Editing an antibody against a DUF4404 family protein

Target, a DUF4404 family protein from an Anaerolineae bacterium: MPKQELNDSLKRLQDEIKKTKTESEKQVLLDQLNDQIQQMFDEPEGEHHLSLRERLDEAIIHFKVEHPQLGQALEIAANSLSNTGI

Starting antibody Fv, with each chain numbered sequentially: VH: QVQLQESGPGLVKPSETLSLTCTVSGGSISDNKWSWIRQPPGKGLEWIGYIFYDGFTNYNPSLKSRVTISVDTAKNQFSLNLNSVTAADTAVYYCARFVLTAESPPGFRIGMDVWGQGTPVTVSS VL: DIVMTQSPLSLPVTPGEPASMSCRSSQSLVVGDRPPRLDWYLQKPGQSPQLLIYLASNRASGVSDRFSGSGSGTNFTLKISRVEAEDVGVYYCMQTFDLRYTFGPGTKVDIK

Predicted starting complex, target first:
């Protein structure tokens, strides 16, 4: 159940990333975050989860003011990640 | 036991590029943030920036136009380039690991728990 | 940038006595229900900095329980319950709330 909520929140976040237009430097950050999420779906037993939480937290700071819907999706994903105990 | 060691020239001429390398031993560059910090003589600490193992960077805005941090996972190293240096860039330069963790609480991270010994760099004509 | 200030800048101490220092930020270091993104480092004379406290109140591994951190929002405190001679050095707070990390100016702790 918590893992399903995490997967749903990450899919919603990927959708919000696709809708977001931003500067080229900020776009690289979103592209890297999307790639990490996709790697997590492709390799669910992988060991690269440690950086995901920190990247979500940093992205919240960077995008929340200018992109409130993306910011909300980021916060939901970060909370879902915490709830799974990963 | 993870250890970090800075290397590079200790003397750099004005207008040239300062290049430093941090070698990670006793562990691999994998997750975590790999950081550069400097300290001018007799002054406080200044964060320069960090890099994730996959190449994402974040830089101090006062240095952003002149700084590049890169990672070479095959060599287990990360590097600092600072362009167009002046005497104001004279400092001891530290590399550090900002460690992330799976353990909660409080928040899945710790901080810069391992530092190099520091390497002094002088910018002089 | 988030500006960090520390007081006092110089703190003479007597071994065996308690000591306290403060760190203030120009804006809140808290997002949601997450812990404050404020860390403390000690730089002993001639040494690299070492992590003491992370996320305002958590001691790093191997750090004596004489050290404690507290605070939230914009105001943070580091306390030493009983000062020892090896506690001499400069204590820096650092915020990691903004993507662009900043240190405070430091509190220099010396024996009287």
């Amino acid at each position: 159940m918590p893992k399903q909520e995490l997967n749903d929140s990450l899919k919603r976040l990927q959708d919000e990333i696709k809708k977001t237009k931003t500067e080229s430097e900020k776009q690289v950050l979103l592209d890297q975050l999307n790639d990490q999420i996709q790697q997590m779906f492709d390799e669910p037993e992988g060991e690269h989860h440690l950086s995901l939480r920190e990247r979500l937290d940093e992205a919240i700071i960077h995008f929340k003011v200018e992109h409130p819907q993306l910011g909300q999706a980021l916060e939901i994903a970060a909370n879902s990640l915490s709830n799974t105990g990963i | 036991q993870v250890q970090l060691q800075e290397s590079g020239p200790g003397l750099v001429k004005p207008s040239e590029t300062l290049s430093l390398t941090c070698t990670v031993s006793g562990g691999s560059i994998s997750d975590n943030k790999w950081s550069w910090i400097r300290q001018p003589p007799g002054k406080g600490l200044e964060w320069i920036g960090y890099i994730f193992y996959d190449g994402f960077t974040n830089y101090n805005p006062s240095l952003k136009s002149r700084v590049t941090i890169s990672v070479d996972t095959a060599k287990n190293q990360f590097s600092l380039n600072l362009n167009s240096v002046t005497a104001a860039d004279t400092a001891v330069y530290y590399c550090a690991r900002f460690v992330l963790t799976a353990e909660s609480p409080p928040g899945f991270r710790i901080g810069m728990d391992v530092w190099g010994q520091g390497t002094p760099v002088t910018v002089s004509s | 940038d988030i500006v960090m200030t520390q007081s006092p800048l110089s703190l003479p101490v007597t071994p065996g006595e308690p000591a306290s220092m403060s760190c203030r930020s120009s804006q809140s270091l808290v997002v949601g229900d997450r812990p404050p993104r404020l860390d403390w480092y000690l730089q002993k004379p001639g040494q690299s900095p070492q992590l003491l406290i992370y996320l305002a109140s958590n001691r790093a591994s191997g750090v004596s329980d004489r050290f404690s951190g507290s605070g939230s929002g914009t105001n943070f405190t580091l306390k030493i319950s009983r000062v020892e001679a090896e506690d001499v050095g400069v204590y820096y707070c650092m915020q990691t709330f903004d993507l662009r990390y900043t240190f405070g100016p430091g509190t220099k702790v010396d024996i009287k």

All structures and effects of edits described here come from computer prediction, not from measurement.

Problem 1. VL Val31 has no steady contact, while VL Leu99 rests against target Glu58 and His62. What does VL V31I + L99N do?

Solution. It is predicted to destabilize the complex greatly, leaving no reliable pose. Polar asparagine may be a poor substitute for leucine's packing surface, but the edits are not separated. The starting design remains the parent sequence, the best so far.

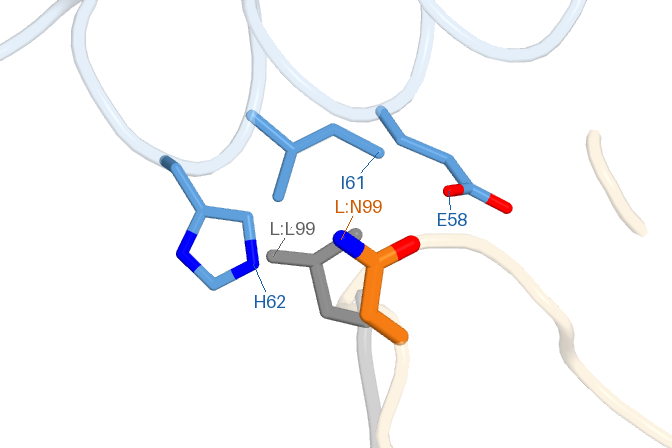
VL L99N near target Glu58, Ile61 and His62, with the old side chain gray, the new one orange and target residues blue. The close-ups each come from a single predicted structure, whose polar contacts are dashed; only those that persist from model to model count as bonds in the text.

Problem 2. In CDR-H2, VH Phe52 lies against target Ser51 and Arg55, and VH Phe56 against Leu29 and Gln32. How does VH F52Y + F56D fare?

Solution. This design is predicted to bind better and becomes the parent sequence. Tyr52 keeps the ring's packing and adds a hydrogen bond to target Glu58. Asp56 gives up Leu29, still touches Gln32 and forms a salt bridge with Arg55. Either new polar contact could explain the gain.

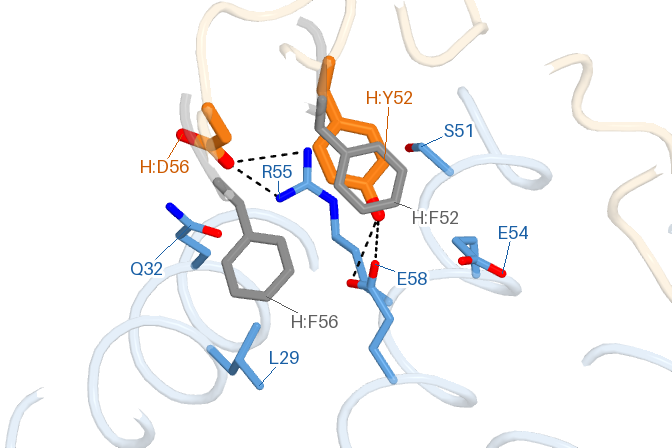
VH F52Y + F56D with target Leu29, Gln32, Ser51, Glu54, Arg55 and Glu58.

Problem 3. VH Leu100 packs against target Leu50, Ser51 and Glu54, and VL Val31 now touches Ile61. What follows from VH L100M + VL V31I?

Solution. The pair is predicted to stabilize the complex and is carried forward. Met100 keeps leucine's partners, while the larger Ile31 reaches target Ile60 as well as Ile61. Fuller hydrophobic packing may outweigh what fades elsewhere, including the hydrogen bond from VH Tyr52. This casts suspicion on L99N in the first design, although the background differs.

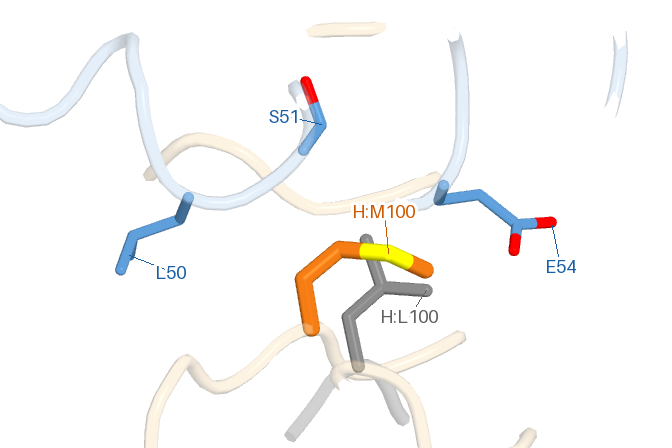
VH L100M with target Leu50, Ser51 and Glu54.

Problem 4. VL Arg37 forms a salt bridge with target Glu54 and leans on Ile61, while VL Asp98 grazes His62. What is the effect of VL R37L + D98L?

Solution. The design is predicted to bind far worse and is dropped. Neither leucine makes steady contact, the pose shifts, and VH Asp31 loses its hydrogen bonds to target Ser51. Removing a positive charge beside the acidic Glu54 is a likely contributor.

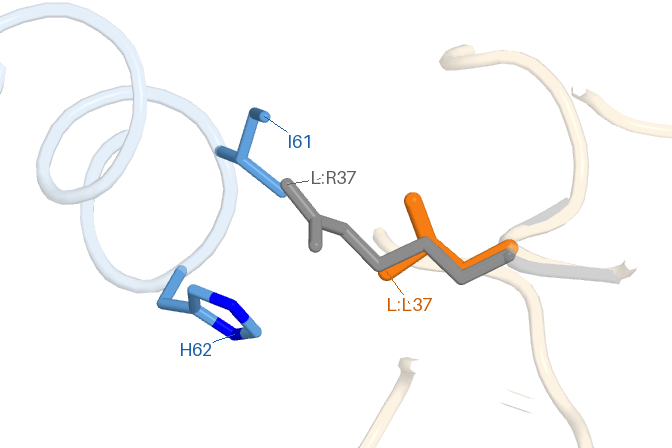
VL R37L near target Ile61 and His62, with the old binder overlaid on the new pose.

Problem 5. VH Asp31 hydrogen-bonds to target Leu50 and Ser51 and pairs with Arg55. VL Arg34 bridges to target Asp57 and Glu75 but sits near the like-charged Arg53. What happens with VH D31G + VL R34G?

Solution. The edits are predicted to be severely damaging, and no dependable pose emerges. Glycine removes both side chains and their salt bridges, so this design alone cannot show which matters. The parent sequence stands.

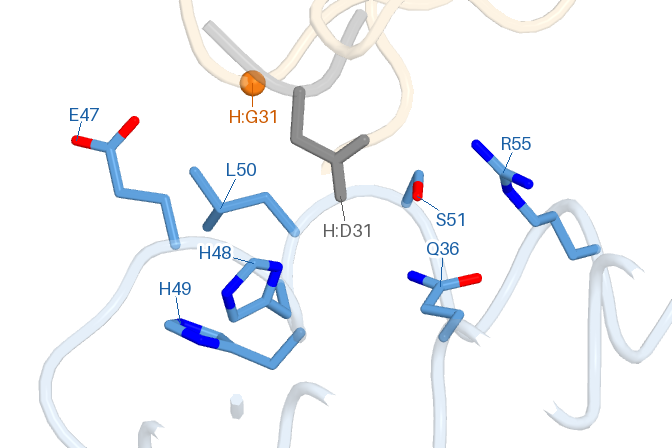
VH D31G beside target Gln36, Glu47 through Ser51, and Arg55.

Problem 6. VH Tyr50 only brushes target Glu58, and VH Asp56 touches Gln32 and pairs with Arg55. How does VH Y50V + D56N compare?

Solution. It is predicted to destabilize the complex sharply and is set aside, its pose uncertain. Asparagine lacks the charge for a salt bridge, and valine may leave a gap where the ring sat.

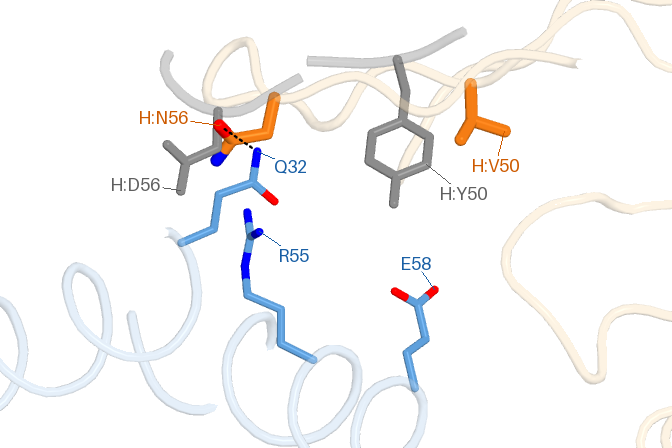
VH Y50V + D56N with target Gln32, Arg55 and Glu58.

Problem 7. VH Asp31 bonds to target Leu50, Ser51 and Arg55, and VH Tyr52 packs against the latter two. What does VH D31H + Y52K do?

Solution. Predicted binding is much worse, so the parent sequence is kept. His31 retains only packing on target Leu50. Lys52 gains a salt bridge to Glu58 but brings positive charge close to Arg55. That repulsion and the missing ring may cost more than the bridge repays.

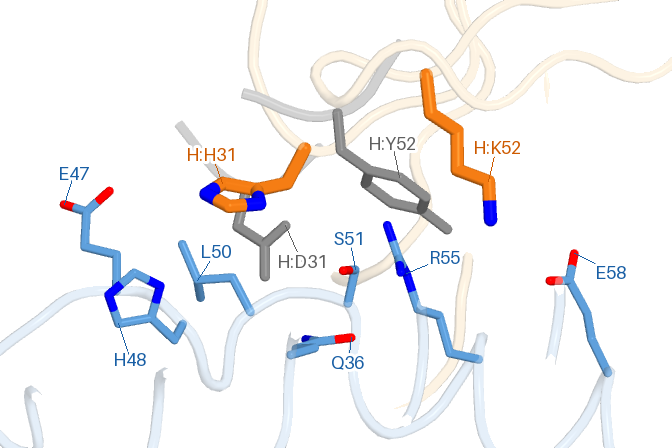
VH D31H + Y52K with target Gln36, Glu47, His48, Leu50, Ser51, Arg55 and Glu58.

Problem 8. VH Asp31 and VH Asp56 both form salt bridges with target Arg55. What comes of VH D31G + D56Y?

Solution. This design is predicted to bind worse and is not kept. Gly31 only skims target Glu47, Leu50 and Ser51, while Tyr56 touches Gln32 alone. VH Tyr52 regains its bond to Glu58, but that apparently cannot offset taking both acids away from Arg55.

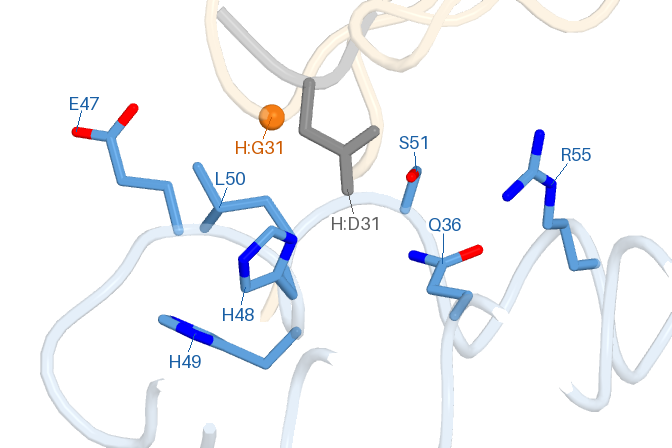
VH D31G near target Gln36, Glu47 through Ser51, and Arg55.

Problem 9. VH Arg109 lightly touches target Glu54, and VL Tyr101 hydrogen-bonds to Glu58. How does VH R109I + VL Y101F fare?

Solution. The pair is predicted to be highly damaging, gives no trustworthy pose and is discarded. Phenylalanine lacks the bonding hydroxyl and isoleucine lacks the positive charge, so both plausibly suit this acidic patch less well.

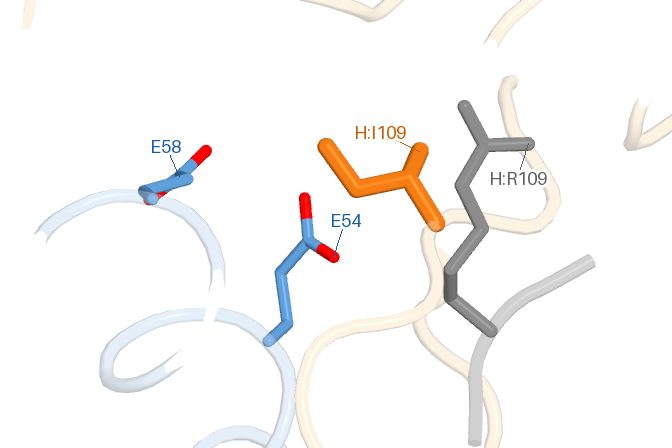
VH R109I near target Glu54 and Glu58, with the variant overlaid on the earlier pose.

Problem 10. VL Arg34 pairs with target Asp57 and Glu75, and VL Tyr101 bonds to Glu58. What about VL R34P + Y101F?

Solution. The complex is predicted to be strongly destabilized, again without a credible pose, and the parent sequence stays. Proline cannot make salt bridges and may distort CDR-L1. Y101F, shared with the previous design, is also a suspect.

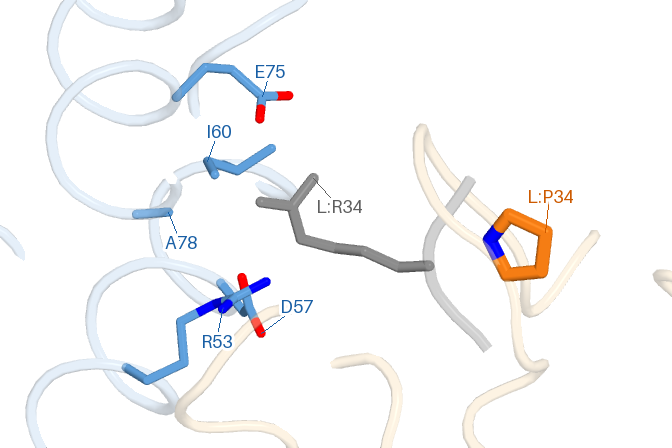
VL R34P near target Arg53, Asp57, Ile60, Glu75 and Ala78, with the variant overlaid on the earlier pose.

Problem 11. VH Asp31 still bonds to target Leu50, Ser51 and Arg55, and VH Phe108 rests on Arg53. What is the effect of VH D31G + F108Q?

Solution. The edits are predicted to be advantageous, giving a new parent sequence. Gly31 grazes target Leu50 and Gln108 has no steady contact, so their own contacts do not explain the gain. A small rearrangement might: VH Ser30 now bonds to Glu47, VH Tyr52 touches Glu54 and bonds to Glu58, and VL Arg34 no longer lies near Arg53. Since Asp31 is dispensable here, R34G and D56Y look more responsible for the losses in designs 5 and 8.

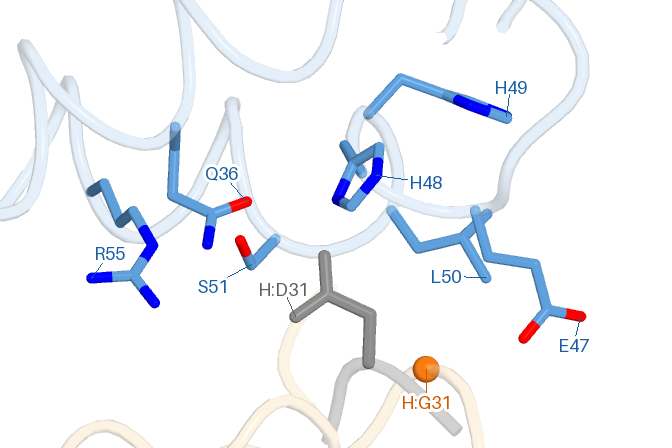
VH D31G alongside target Gln36, Glu47 through Ser51, and Arg55.

Problem 12. VH Asp54 bonds to target Gln36 and pairs with Arg55. VL Arg34 bridges to target Asp57 and Glu75, touches Ile60 and lies near the like-charged Lys64. What does VH D54Q + VL R34N do?

Solution. The design is predicted to bind far worse, with no convincing pose, and is dropped. Neutral amides can hydrogen-bond but probably cannot replace the charge pairing at one or both sites.

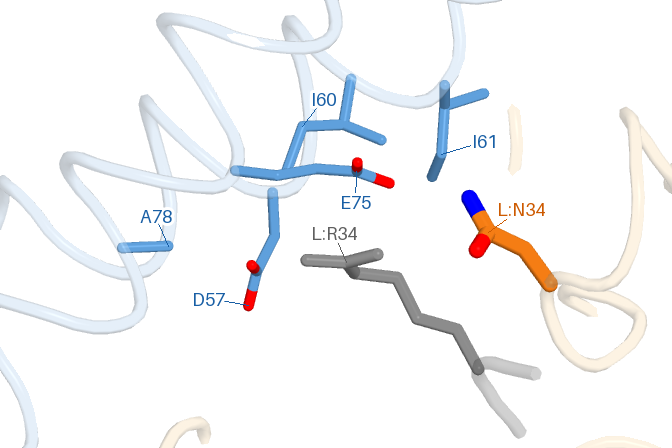
VL R34N with target Asp57, Ile60, Ile61, Glu75 and Ala78.

Problem 13. VH Ser30 hydrogen-bonds to target Glu47, and VH Phe98 just reaches Glu54. How does VH S30Y + F98K compare?

Solution. It is predicted to be very damaging, so the parent sequence holds. Tyr30 packs against Glu47 without the hydrogen bond, Lys98 finds no steady partner, and VH Asp54 loses target Gln36. Phe98 may support the loop in ways its contacts do not reveal.

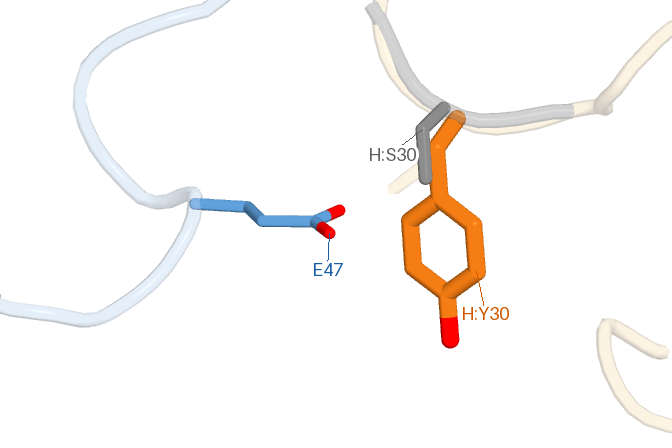
VH S30Y with target Glu47.

Problem 14. VH Tyr52 packs against target Ser51, Glu54 and Arg55 and bonds to Glu58. VH Asp56 touches target Gln32 and pairs with Arg55. What follows from VH Y52F + D56Y?

Solution. The pair is predicted to destabilize the complex greatly and is not adopted. Phe52 keeps only Ser51 and Arg55, Tyr56 keeps only Gln32, and neighboring VH Tyr53 and Asp54 also lose contacts. Together with design 2, this suggests that the hydroxyl, the acid or both help seat CDR-H2.

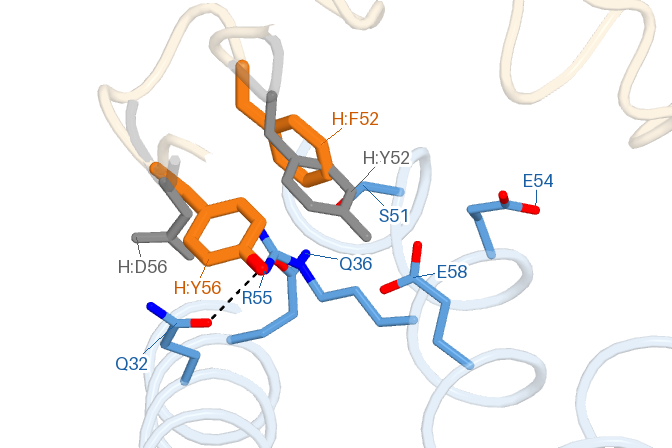
VH Y52F + D56Y with target Gln32, Gln36, Ser51, Glu54, Arg55 and Glu58.

Problem 15. VH Arg109 is in faint contact with target Glu54, and VL Phe97 packs against Ile61. What happens with VH R109Y + VL F97M?

Solution. Predicted binding is much worse, and the design is set aside. Tyr109 has no steady contact, and Met97 merely brushes target Ile61 and His62. CDR-H3 gains contacts with Arg53 and Ala78, but the hydrogen bonds from VH Ser30 and Asp54 disappear. Looser packing on Ile61 or the lost charge may be responsible.

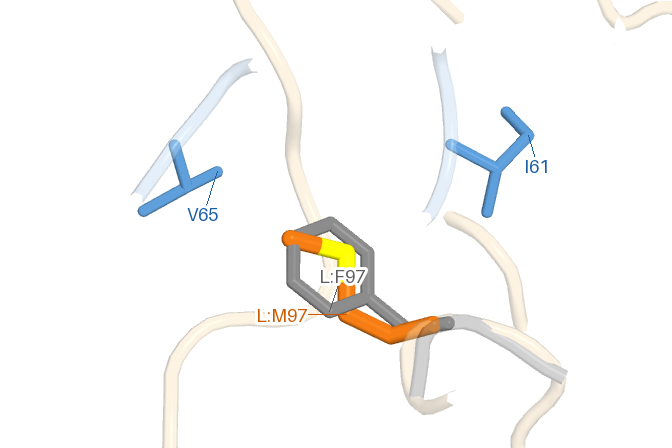
VL F97M near target Ile61 and Val65, with the old binder overlaid on the new pose.

Design 11 is the best overall and is predicted to bind far better than the start, with a confidently modelled interface. It carries VH D31G + F52Y + F56D + L100M + F108Q and VL V31I.

Final sequence: VH: QVQLQESGPGLVKPSETLSLTCTVSGGSISGNKWSWIRQPPGKGLEWIGYIYYDGDTNYNPSLKSRVTISVDTAKNQFSLNLNSVTAADTAVYYCARFVMTAESPPGQRIGMDVWGQGTPVTVSS VL: DIVMTQSPLSLPVTPGEPASMSCRSSQSLVIGDRPPRLDWYLQKPGQSPQLLIYLASNRASGVSDRFSGSGSGTNFTLKISRVEAEDVGVYYCMQTFDLRYTFGPGTKVDIK

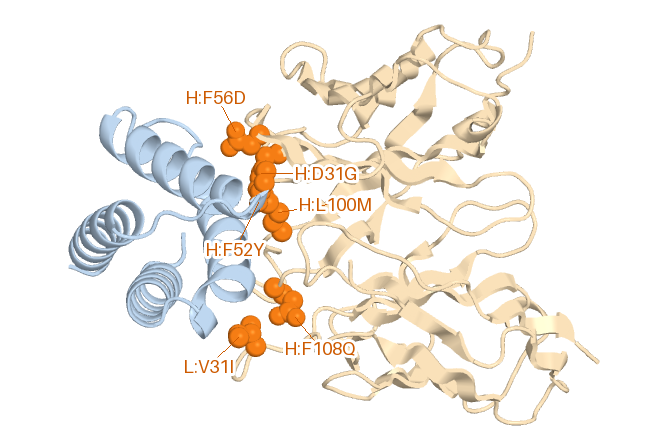
The final complex, with the target pale blue, the binder pale orange and side chains that differ from the start as orange spheres.

The predictions favor a binder that matches the charges along the target's helices, though paired edits leave individual contributions uncertain. Target Arg55 suits acids at VH 54 and 56. Target Glu54, Asp57, Glu58 and Glu75 suit the positive charges of VH Lys33, VL Arg34 and VL Arg37. Hydroxyls at VH Tyr50 and Tyr52 meet target Glu58, while VH Ser30 and Tyr53 engage Glu47.

Hydrophobic side chains complete the modelled fit: VL Ile31 and Phe97 around target Ile60 and Ile61, VL Leu99 on Leu29 and His62, and VH Met100 on Ser51 and Glu54. The predictions argue against neutralizing the charges at VH 54 and 56 or VL 34 and 37, and against placing a positive charge beside target Arg55. They also counsel caution with VL Tyr101 and VH Arg109, since every design that replaces either is predicted to bind far worse.